# Side-chain replacements in a minibinder against a DUF2794 domain-containing protein

The starting design was a helical minibinder of 91 residues with no reliably predicted position on its target, a bacterial DUF2794 domain-containing protein. Every structure and outcome here was computed, and none was confirmed by experiment.

Target sequence: MSSLIRLAEYRRQQRVVFFSRRELNQLLSLYSRRVMRGEWRDYAIDHRTGIAMFSVFRSSRERPLFSIAKRVPVTGPANEREAEYLLLNGRHRLRRTQALEDIIELLESGLRVVG

Starting binder sequence: MSELDEDEREEAREFIQGQVDWMEAHMDVLRKDYRRLKREGDKEKLKRLRKLVRRRAGYFREVLKALKKFDEKGYKPLLEEFRRFLKEVLE

Structure prediction before any mutation:
């Protein structure tokens, strides 16, 4: 059964945050480069009320290596609903920024050092 | 599937559009990578790219199924793009 249909039914009750086309291009370009090098295997995208999550896995049997979250305040004035981006490892917040590019740059430089 | 009211229909459309945006972005990235790797002659990375494309093709088909139910006019162009994409990268 298609998971897209179940998600659409769930979504209709809540305001859900999505990554934009531009943000998806940035995330997926980074992911593709790492997969081509054999460093990452898979990812999941999850959209929820007030938050979207992009999680990367080294193995399908393990917890994510990290997640990138996009948070948009659900309430408040429109000029206070700007997106913020978080880099997460489990429950630890590794970075918080209003520019997704900052997280992409951190992952590219940091992953080369580790790898 | 029960009939949706106007607010519910608009929310479903936004969700499906998000999935379409994801699919188009992913195909764009994979196509650019394929063309670059083909020019470079990197056979090992091309094998990895094709494996990734095969894994993602199932998810792309699910997006097409959902889009067909909500927007038949948008469905056909996306289906044609998907078929061209698979032919270029996998064949």
């Amino acid at each position: 059964m298609s998971s897209l249909i179940r998600l659409a039914e769930y979504r209709r009750q809540q305001r859900v945050v999505f990554f934009s086309r531009r943000e998806l291009n940035q995330l997926l370009s980074l992911y593709s480069r790492r997969v081509m090098r054999g460093e990452w295997r898979d990812y999941a995208i999850d959209h929820r009320t007030g938050i979207a999550m992009f999680s990367v896995f080294r193995s399908s049997r393990e917890r994510p290596l990290f997640s990138i979250a996009k948070r948009v305040p659900v309430t408040g004035p429109a000029n206070e609903r700007e997106a913020e981006y978080l880099l997460l490892n489990g429950r630890h917040r590794l970075r918080r920024t209003q520019a997704l590019e900052d997280i992409i740059e951190l992952l590219e430089s940091g992953l080369r050092v580790v790898g | 599937m029960s009939e949706l009211d106007e607010d519910e229909r608009e929310e479903a459309r936004e969700f499906i559009q998000g999935q379409v945006d994801w699919m188009e972005a992913h195909m764009d990235v994979l196509r650019k990578d394929y063309r670059r790797l083909k020019r470079e002659g990197d056979k090992e990375k091309l094998k990895r790219l094709r494996k990734l494309v095969r894994r993602r093709a199932g998810y792309f088909r699910e997006v097409l199924k959902a889009l067909k139910k909500f927007d038949e006019k948008g469905y056909k162009p996306l289906l044609e793009e998907f078929r061209r994409f698979l032919k270029e990268v996998l064949e």

Each variant was made from the best design so far, called the baseline, and compared with it. All replacements were in the binder.

1. The first variant changed methionine 1 to asparagine, at the start of the chain, and leucine 49 to phenylalanine, in helix 2. Neither old residue had contacts that could be assigned. Against the baseline, the pair was computed to be negative for binding and was dropped. The binder still had no settled position, so contacts could not explain the loss, and neither replacement could be blamed alone.

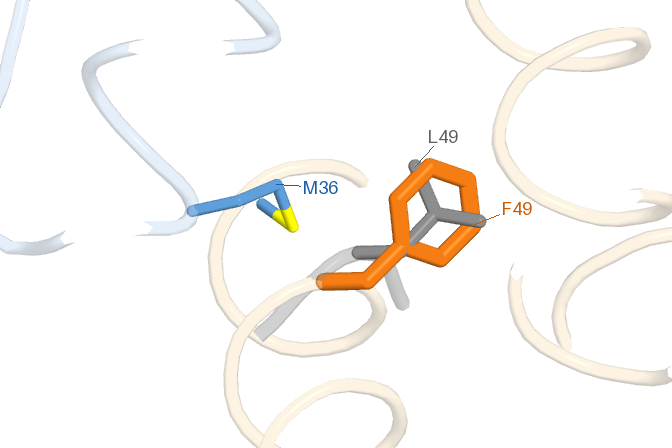
Leucine 49 to phenylalanine near target Met36, with the old side chain in gray, the new one in orange and the target residue in blue. These views use one predicted model apiece and draw its polar contacts as dashes; some don't hold up in repeat predictions, and the text doesn't count them.

2. Next came arginine 56 to lysine, in helix 2, where the arginine's partners were unknown. With this replacement, predicted binding was maintained, and the baseline stood. Lys56 formed a salt bridge with target Asp42 and lay against target Tyr43. Both side chains are positive, which may be why the exchange mattered little.

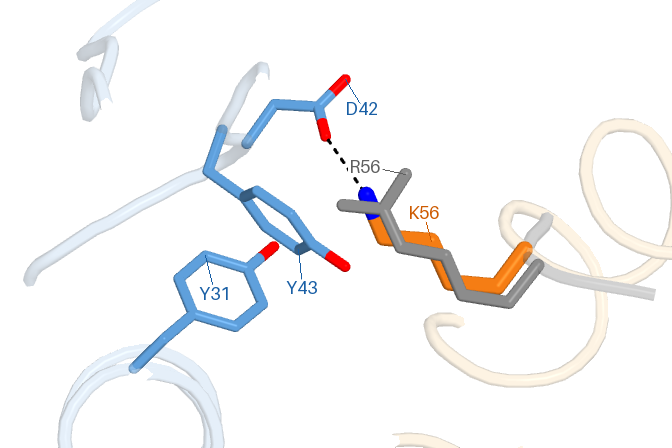
Arginine 56 to lysine, with target Tyr31, Asp42 and Tyr43.

3. Aspartate 28 to tyrosine put an aromatic ring in helix 1, in place of a small acid with no assignable partner. The prediction was unfavorable, and the aspartate stayed. The variant could not be placed reliably on the target, leaving the cause open.

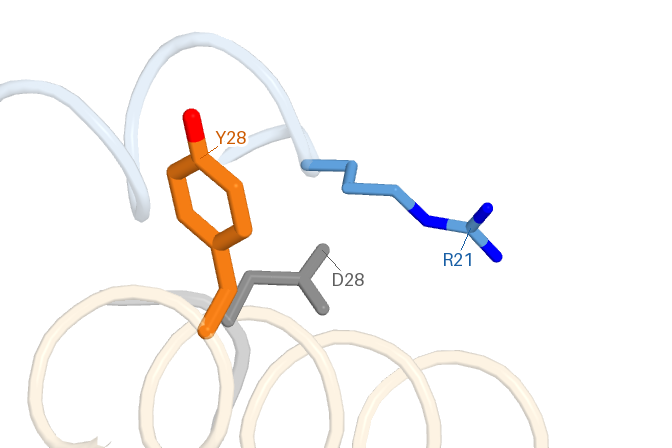
Aspartate 28 to tyrosine, with target Arg21.

4. Leucine 49 to histidine revisited a helix 2 position whose contacts were still undefined. It was predicted to destabilize the complex and was discarded. No dependable arrangement emerged. Both variants with a ring here had fared worse, hinting that leucine fitted better, although only this one tested the position alone.

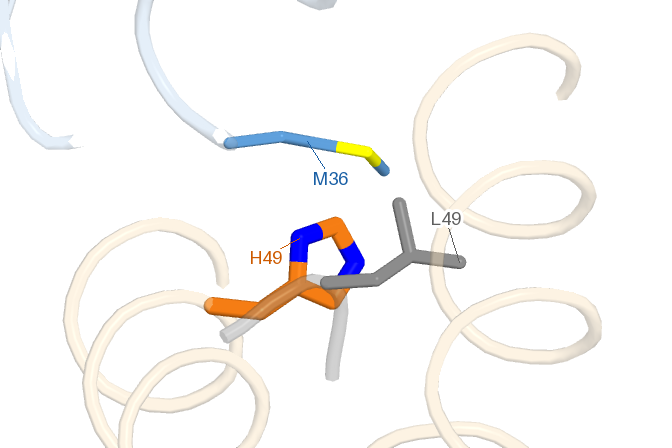
Leucine 49 to histidine, with target Met36.

5. Leucine 52 to alanine shortened another helix 2 side chain with no established contacts. The computed outcome was positive for binding, and this variant became the baseline. The binder now took up a defined position, with Ala52 just grazing target Tyr31 and Val35. Leucine had probably been too bulky to let the two surfaces meet.

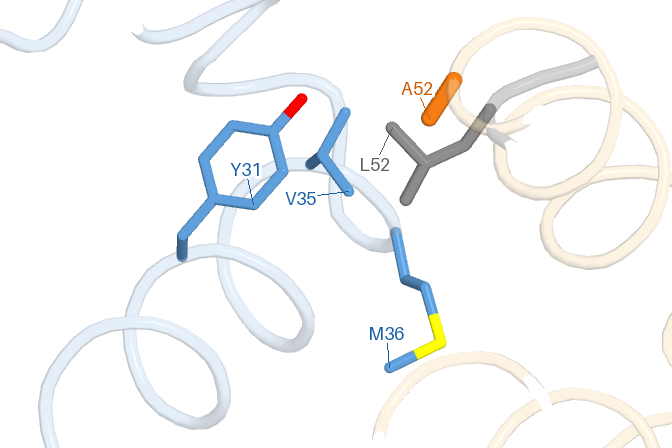
Leucine 52 to alanine, with target Tyr31, Val35 and Met36.

6. Aspartate 33 to threonine altered a helix 1 residue that hydrogen-bonded to target Ser32 and rested on target Met36. Predicted binding was reduced, so the aspartate was retained. The variant lost its defined position. Threonine probably could not stand in for the carboxylate as a hydrogen-bond acceptor, and its branched shape may have fitted poorly.

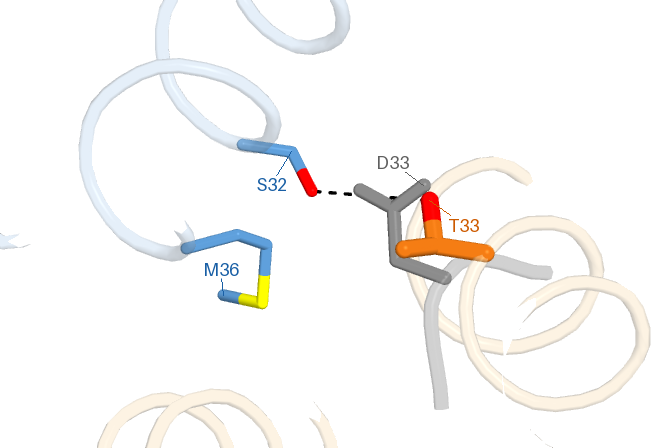
Aspartate 33 to threonine, with target Ser32 and Met36.

7. Glutamate 8 to aspartate trimmed a helix 1 residue that only brushed target Leu7. The prediction showed essentially no effect, and the baseline was kept. Asp8 had no lasting target contact, and the salt bridge from binder Arg55 to target Asp42 also disappeared. Neither contact appeared to be essential.

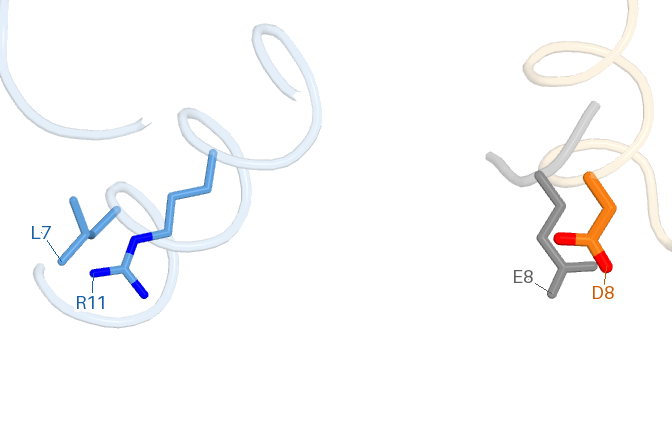
Glutamate 8 to aspartate, with target Leu7 and Arg11.

8. Histidine 26 to phenylalanine exchanged a helix 1 ring that lay against target Leu28 and Tyr43 and hydrogen-bonded to that tyrosine. The replacement was predicted to stabilize the complex greatly and was carried forward. Phe26 kept both packing partners without the hydrogen bond. Binder Gln19 gained a hydrogen bond to target His47, and binder Val29 and Arg48 met target Ser29 and Val35, respectively, while binder Arg55 lost its salt bridge to target Asp42. A nonpolar ring probably suited this hydrophobic patch better, because burying histidine costs interactions with water that a hydrogen bond may not repay.

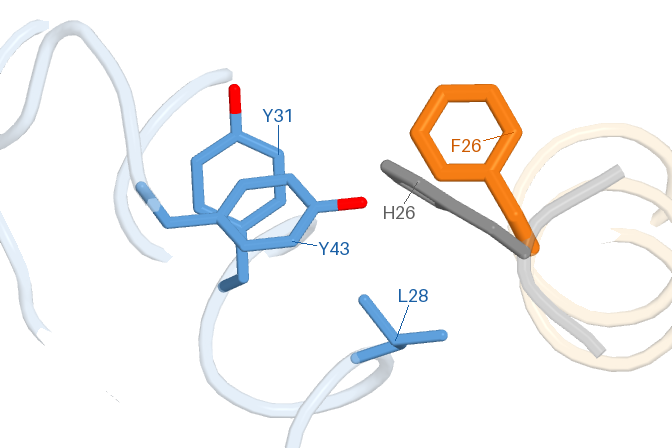
Histidine 26 to phenylalanine, with target Leu28, Tyr31 and Tyr43.

9. Alanine 52 to glutamine placed a longer, polar side chain where a methyl group sat against target Tyr31. The computed outcome was strongly negative for binding, and alanine stayed. The binder could no longer be placed with confidence. Since nonpolar leucine and polar glutamine both did worse than alanine, lack of room was the likeliest explanation.

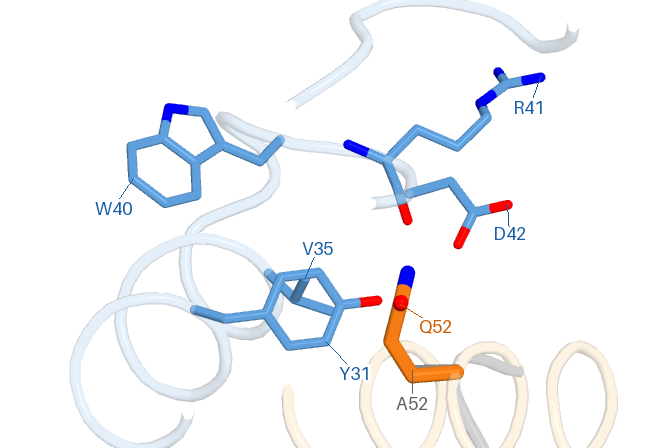
Alanine 52 to glutamine, with the variant laid onto the earlier design's pose beside target Tyr31, Val35, Trp40, Arg41 and Asp42.

10. This variant combined glutamate 14 to alanine, in helix 1, with lysine 45 to isoleucine, in helix 2. The glutamate had skimmed target Phe18, and the lysine had leaned on target Met36. With both applied, binding was expected to be reduced, and neither was kept. Ala14 had no steady partner, while Ile45 still met Met36. Binder Glu11 and Trp22 gained contacts with target Arg11 and Leu24, respectively, but binder Leu49 lost its hold on target Met36. Disturbed packing around that methionine may have contributed, though the replacements were not tested separately.

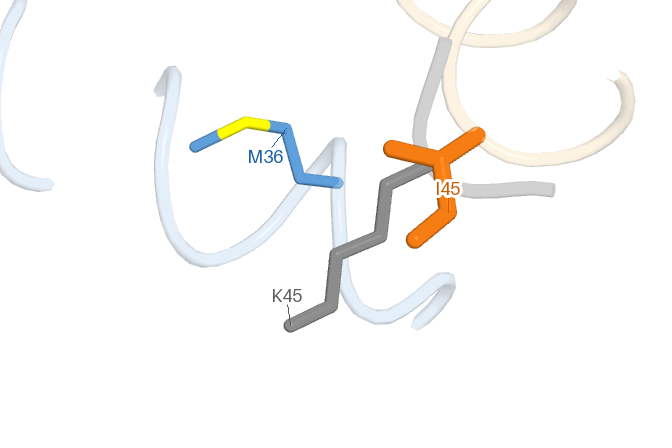
Lysine 45 to isoleucine, with target Met36.

11. Tryptophan 22 to threonine, in helix 1, was paired with arginine 56 to lysine. The tryptophan had hydrogen-bonded to target Tyr43 and packed against it and target Ile45. The arginine had formed a salt bridge with target Asp42, lain against Tyr43 and hydrogen-bonded to its backbone. The prediction was favorable, and both replacements entered the baseline. Lys56 preserved the arginine's interactions, whereas Thr22 only lightly touched target Leu24, Leu28, Tyr43, Ile45 and His47. Binder Leu30 reached target Ser32, while binder Phe15 and Gln19 parted from target Phe18 and His47. Lysine alone had been neutral, so removing the bulky ring may have let helix 1 settle better. That test used a different baseline, however, and the credit belonged to the pair.

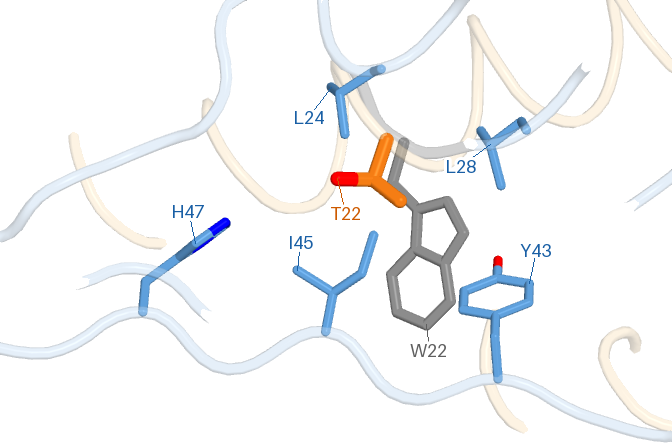
Tryptophan 22 to threonine, with target Leu24, Leu28, Tyr43, Ile45 and His47.

12. Phenylalanine 26 to histidine restored the original residue where the phenyl ring lay on target Leu28 and Tyr43. This was predicted to destabilize the complex severely, and phenylalanine remained. His26 touched both partners and regained its hydrogen bond to Tyr43, but binder Val29, Leu30 and Arg48 lost their respective contacts with target Ser29, Ser32 and Val35. As in variant 8, the nonpolar ring seemed to help seat the wider interface.

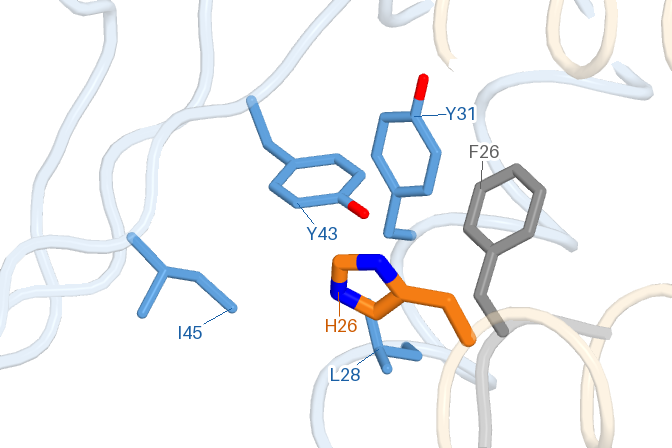
Phenylalanine 26 to histidine, with target Leu28, Tyr31, Tyr43 and Ile45.

13. Arginine 55 to isoleucine removed a charge from helix 2. The arginine had packed against target Arg41 and hydrogen-bonded to its backbone, bringing like charges close. The computed outcome was flat for binding, and the replacement was not adopted. Ile55 rested on target Arg41 and Asp42, and binder Ala52 gained contact with target Val35, but binder Lys51 now brought its own positive charge near Arg41. Gains and losses may have cancelled.

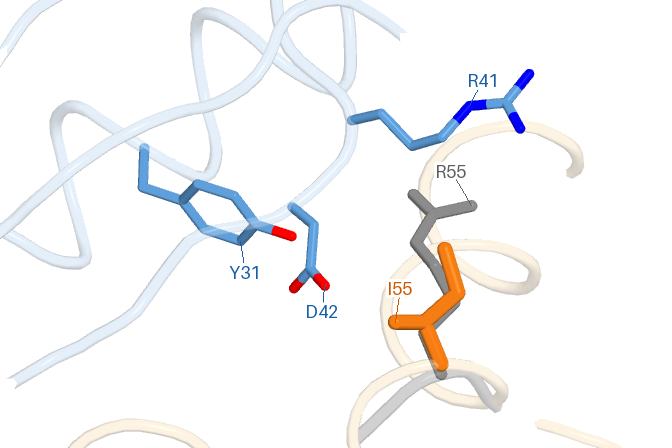
Arginine 55 to isoleucine, with target Tyr31, Arg41 and Asp42.

14. Arginine 55 to isoleucine, beside target Arg41, was tried again with glutamate 81 to tyrosine, at a helix 3 position lacking steady target contact. Predicted binding was maintained, and the baseline stood. Ile55 again met target Arg41 and Asp42, and Tyr81 found no partner. Binder Lys51 again approached Arg41, and binder Leu49 slipped off target Met36. Comparison with variant 13 suggested that the tyrosine added little.

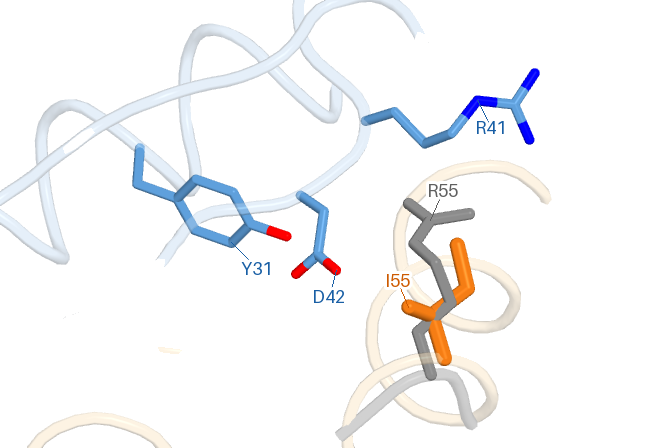
Arginine 55 to isoleucine in the paired variant, with target Tyr31, Arg41 and Asp42.

15. Methionine 1 to leucine changed the loop residue at the binder's tip, which made no persistent contact with the target. No appreciable effect was predicted, and methionine was kept. Leu1 was equally unengaged, probably lying too far from the interface to matter.

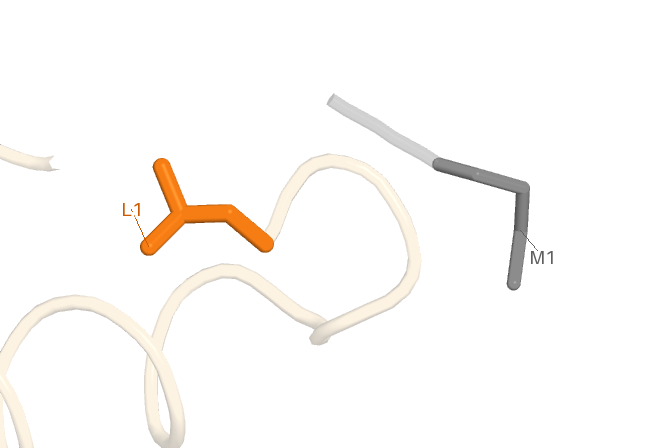
Methionine 1 to leucine, with the old binder laid onto the new pose and no target residue near enough to draw.

16. Lysine 45 to alanine and lysine 51 to glutamate were made together in helix 2. Lys45 had rested on target Met36, while Lys51 had no regular partner. The pair was predicted to leave the complex about as stable as before and was not retained. Ala45 still touched Met36 and Glu51 stayed unengaged, although binder Arg48 lost its packing against that methionine. A long, charged side chain seemed dispensable at position 45.

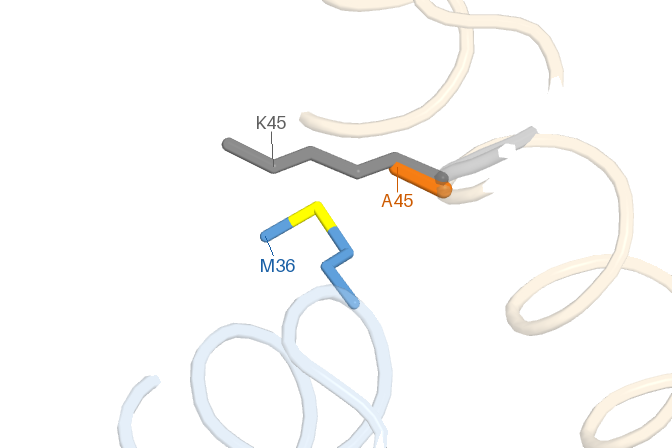
Lysine 45 to alanine, with target Met36.

The best design overall was variant 11, which carried tryptophan 22 to threonine, histidine 26 to phenylalanine, leucine 52 to alanine and arginine 56 to lysine. It was predicted to bind far better than the start, through a confidently modelled interface.

Final binder sequence: MSELDEDEREEAREFIQGQVDTMEAFMDVLRKDYRRLKREGDKEKLKRLRKAVRRKAGYFREVLKALKKFDEKGYKPLLEEFRRFLKEVLE

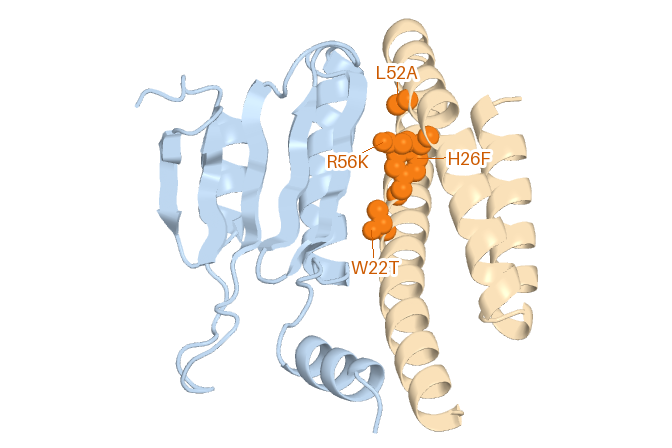
The whole final complex, with the target in pale blue, the binder in pale orange and side chains that differ from the start as orange spheres.

The predictions favored a binder that met this target with helices 1 and 2. The clearest preferences were a nonpolar aromatic ring at binder position 26, against target Leu28 and Tyr43, and a very small side chain at position 52, near target Tyr31. Aspartate was preferred to threonine at position 33, where it hydrogen-bonded to target Ser32. Threonine at 22 was favored together with lysine at 56, whose positive charge complemented target Asp42.

Around these positions, binder Glu24 formed a salt bridge with target Arg21, and binder Ala25, Val29 and Leu30 lay along the target's helix. Binder Leu37, Lys45, Arg48 and Leu49 surrounded target Met36, while binder position 55 accepted either arginine or isoleucine against target Arg41. The predictions argued against bulk at binder position 52, histidine at 26 or 49, tyrosine at 28, and alanine at 14 combined with isoleucine at 45. Overall, they appeared to favor a close, uncrowded fit over an additional hydrogen bond.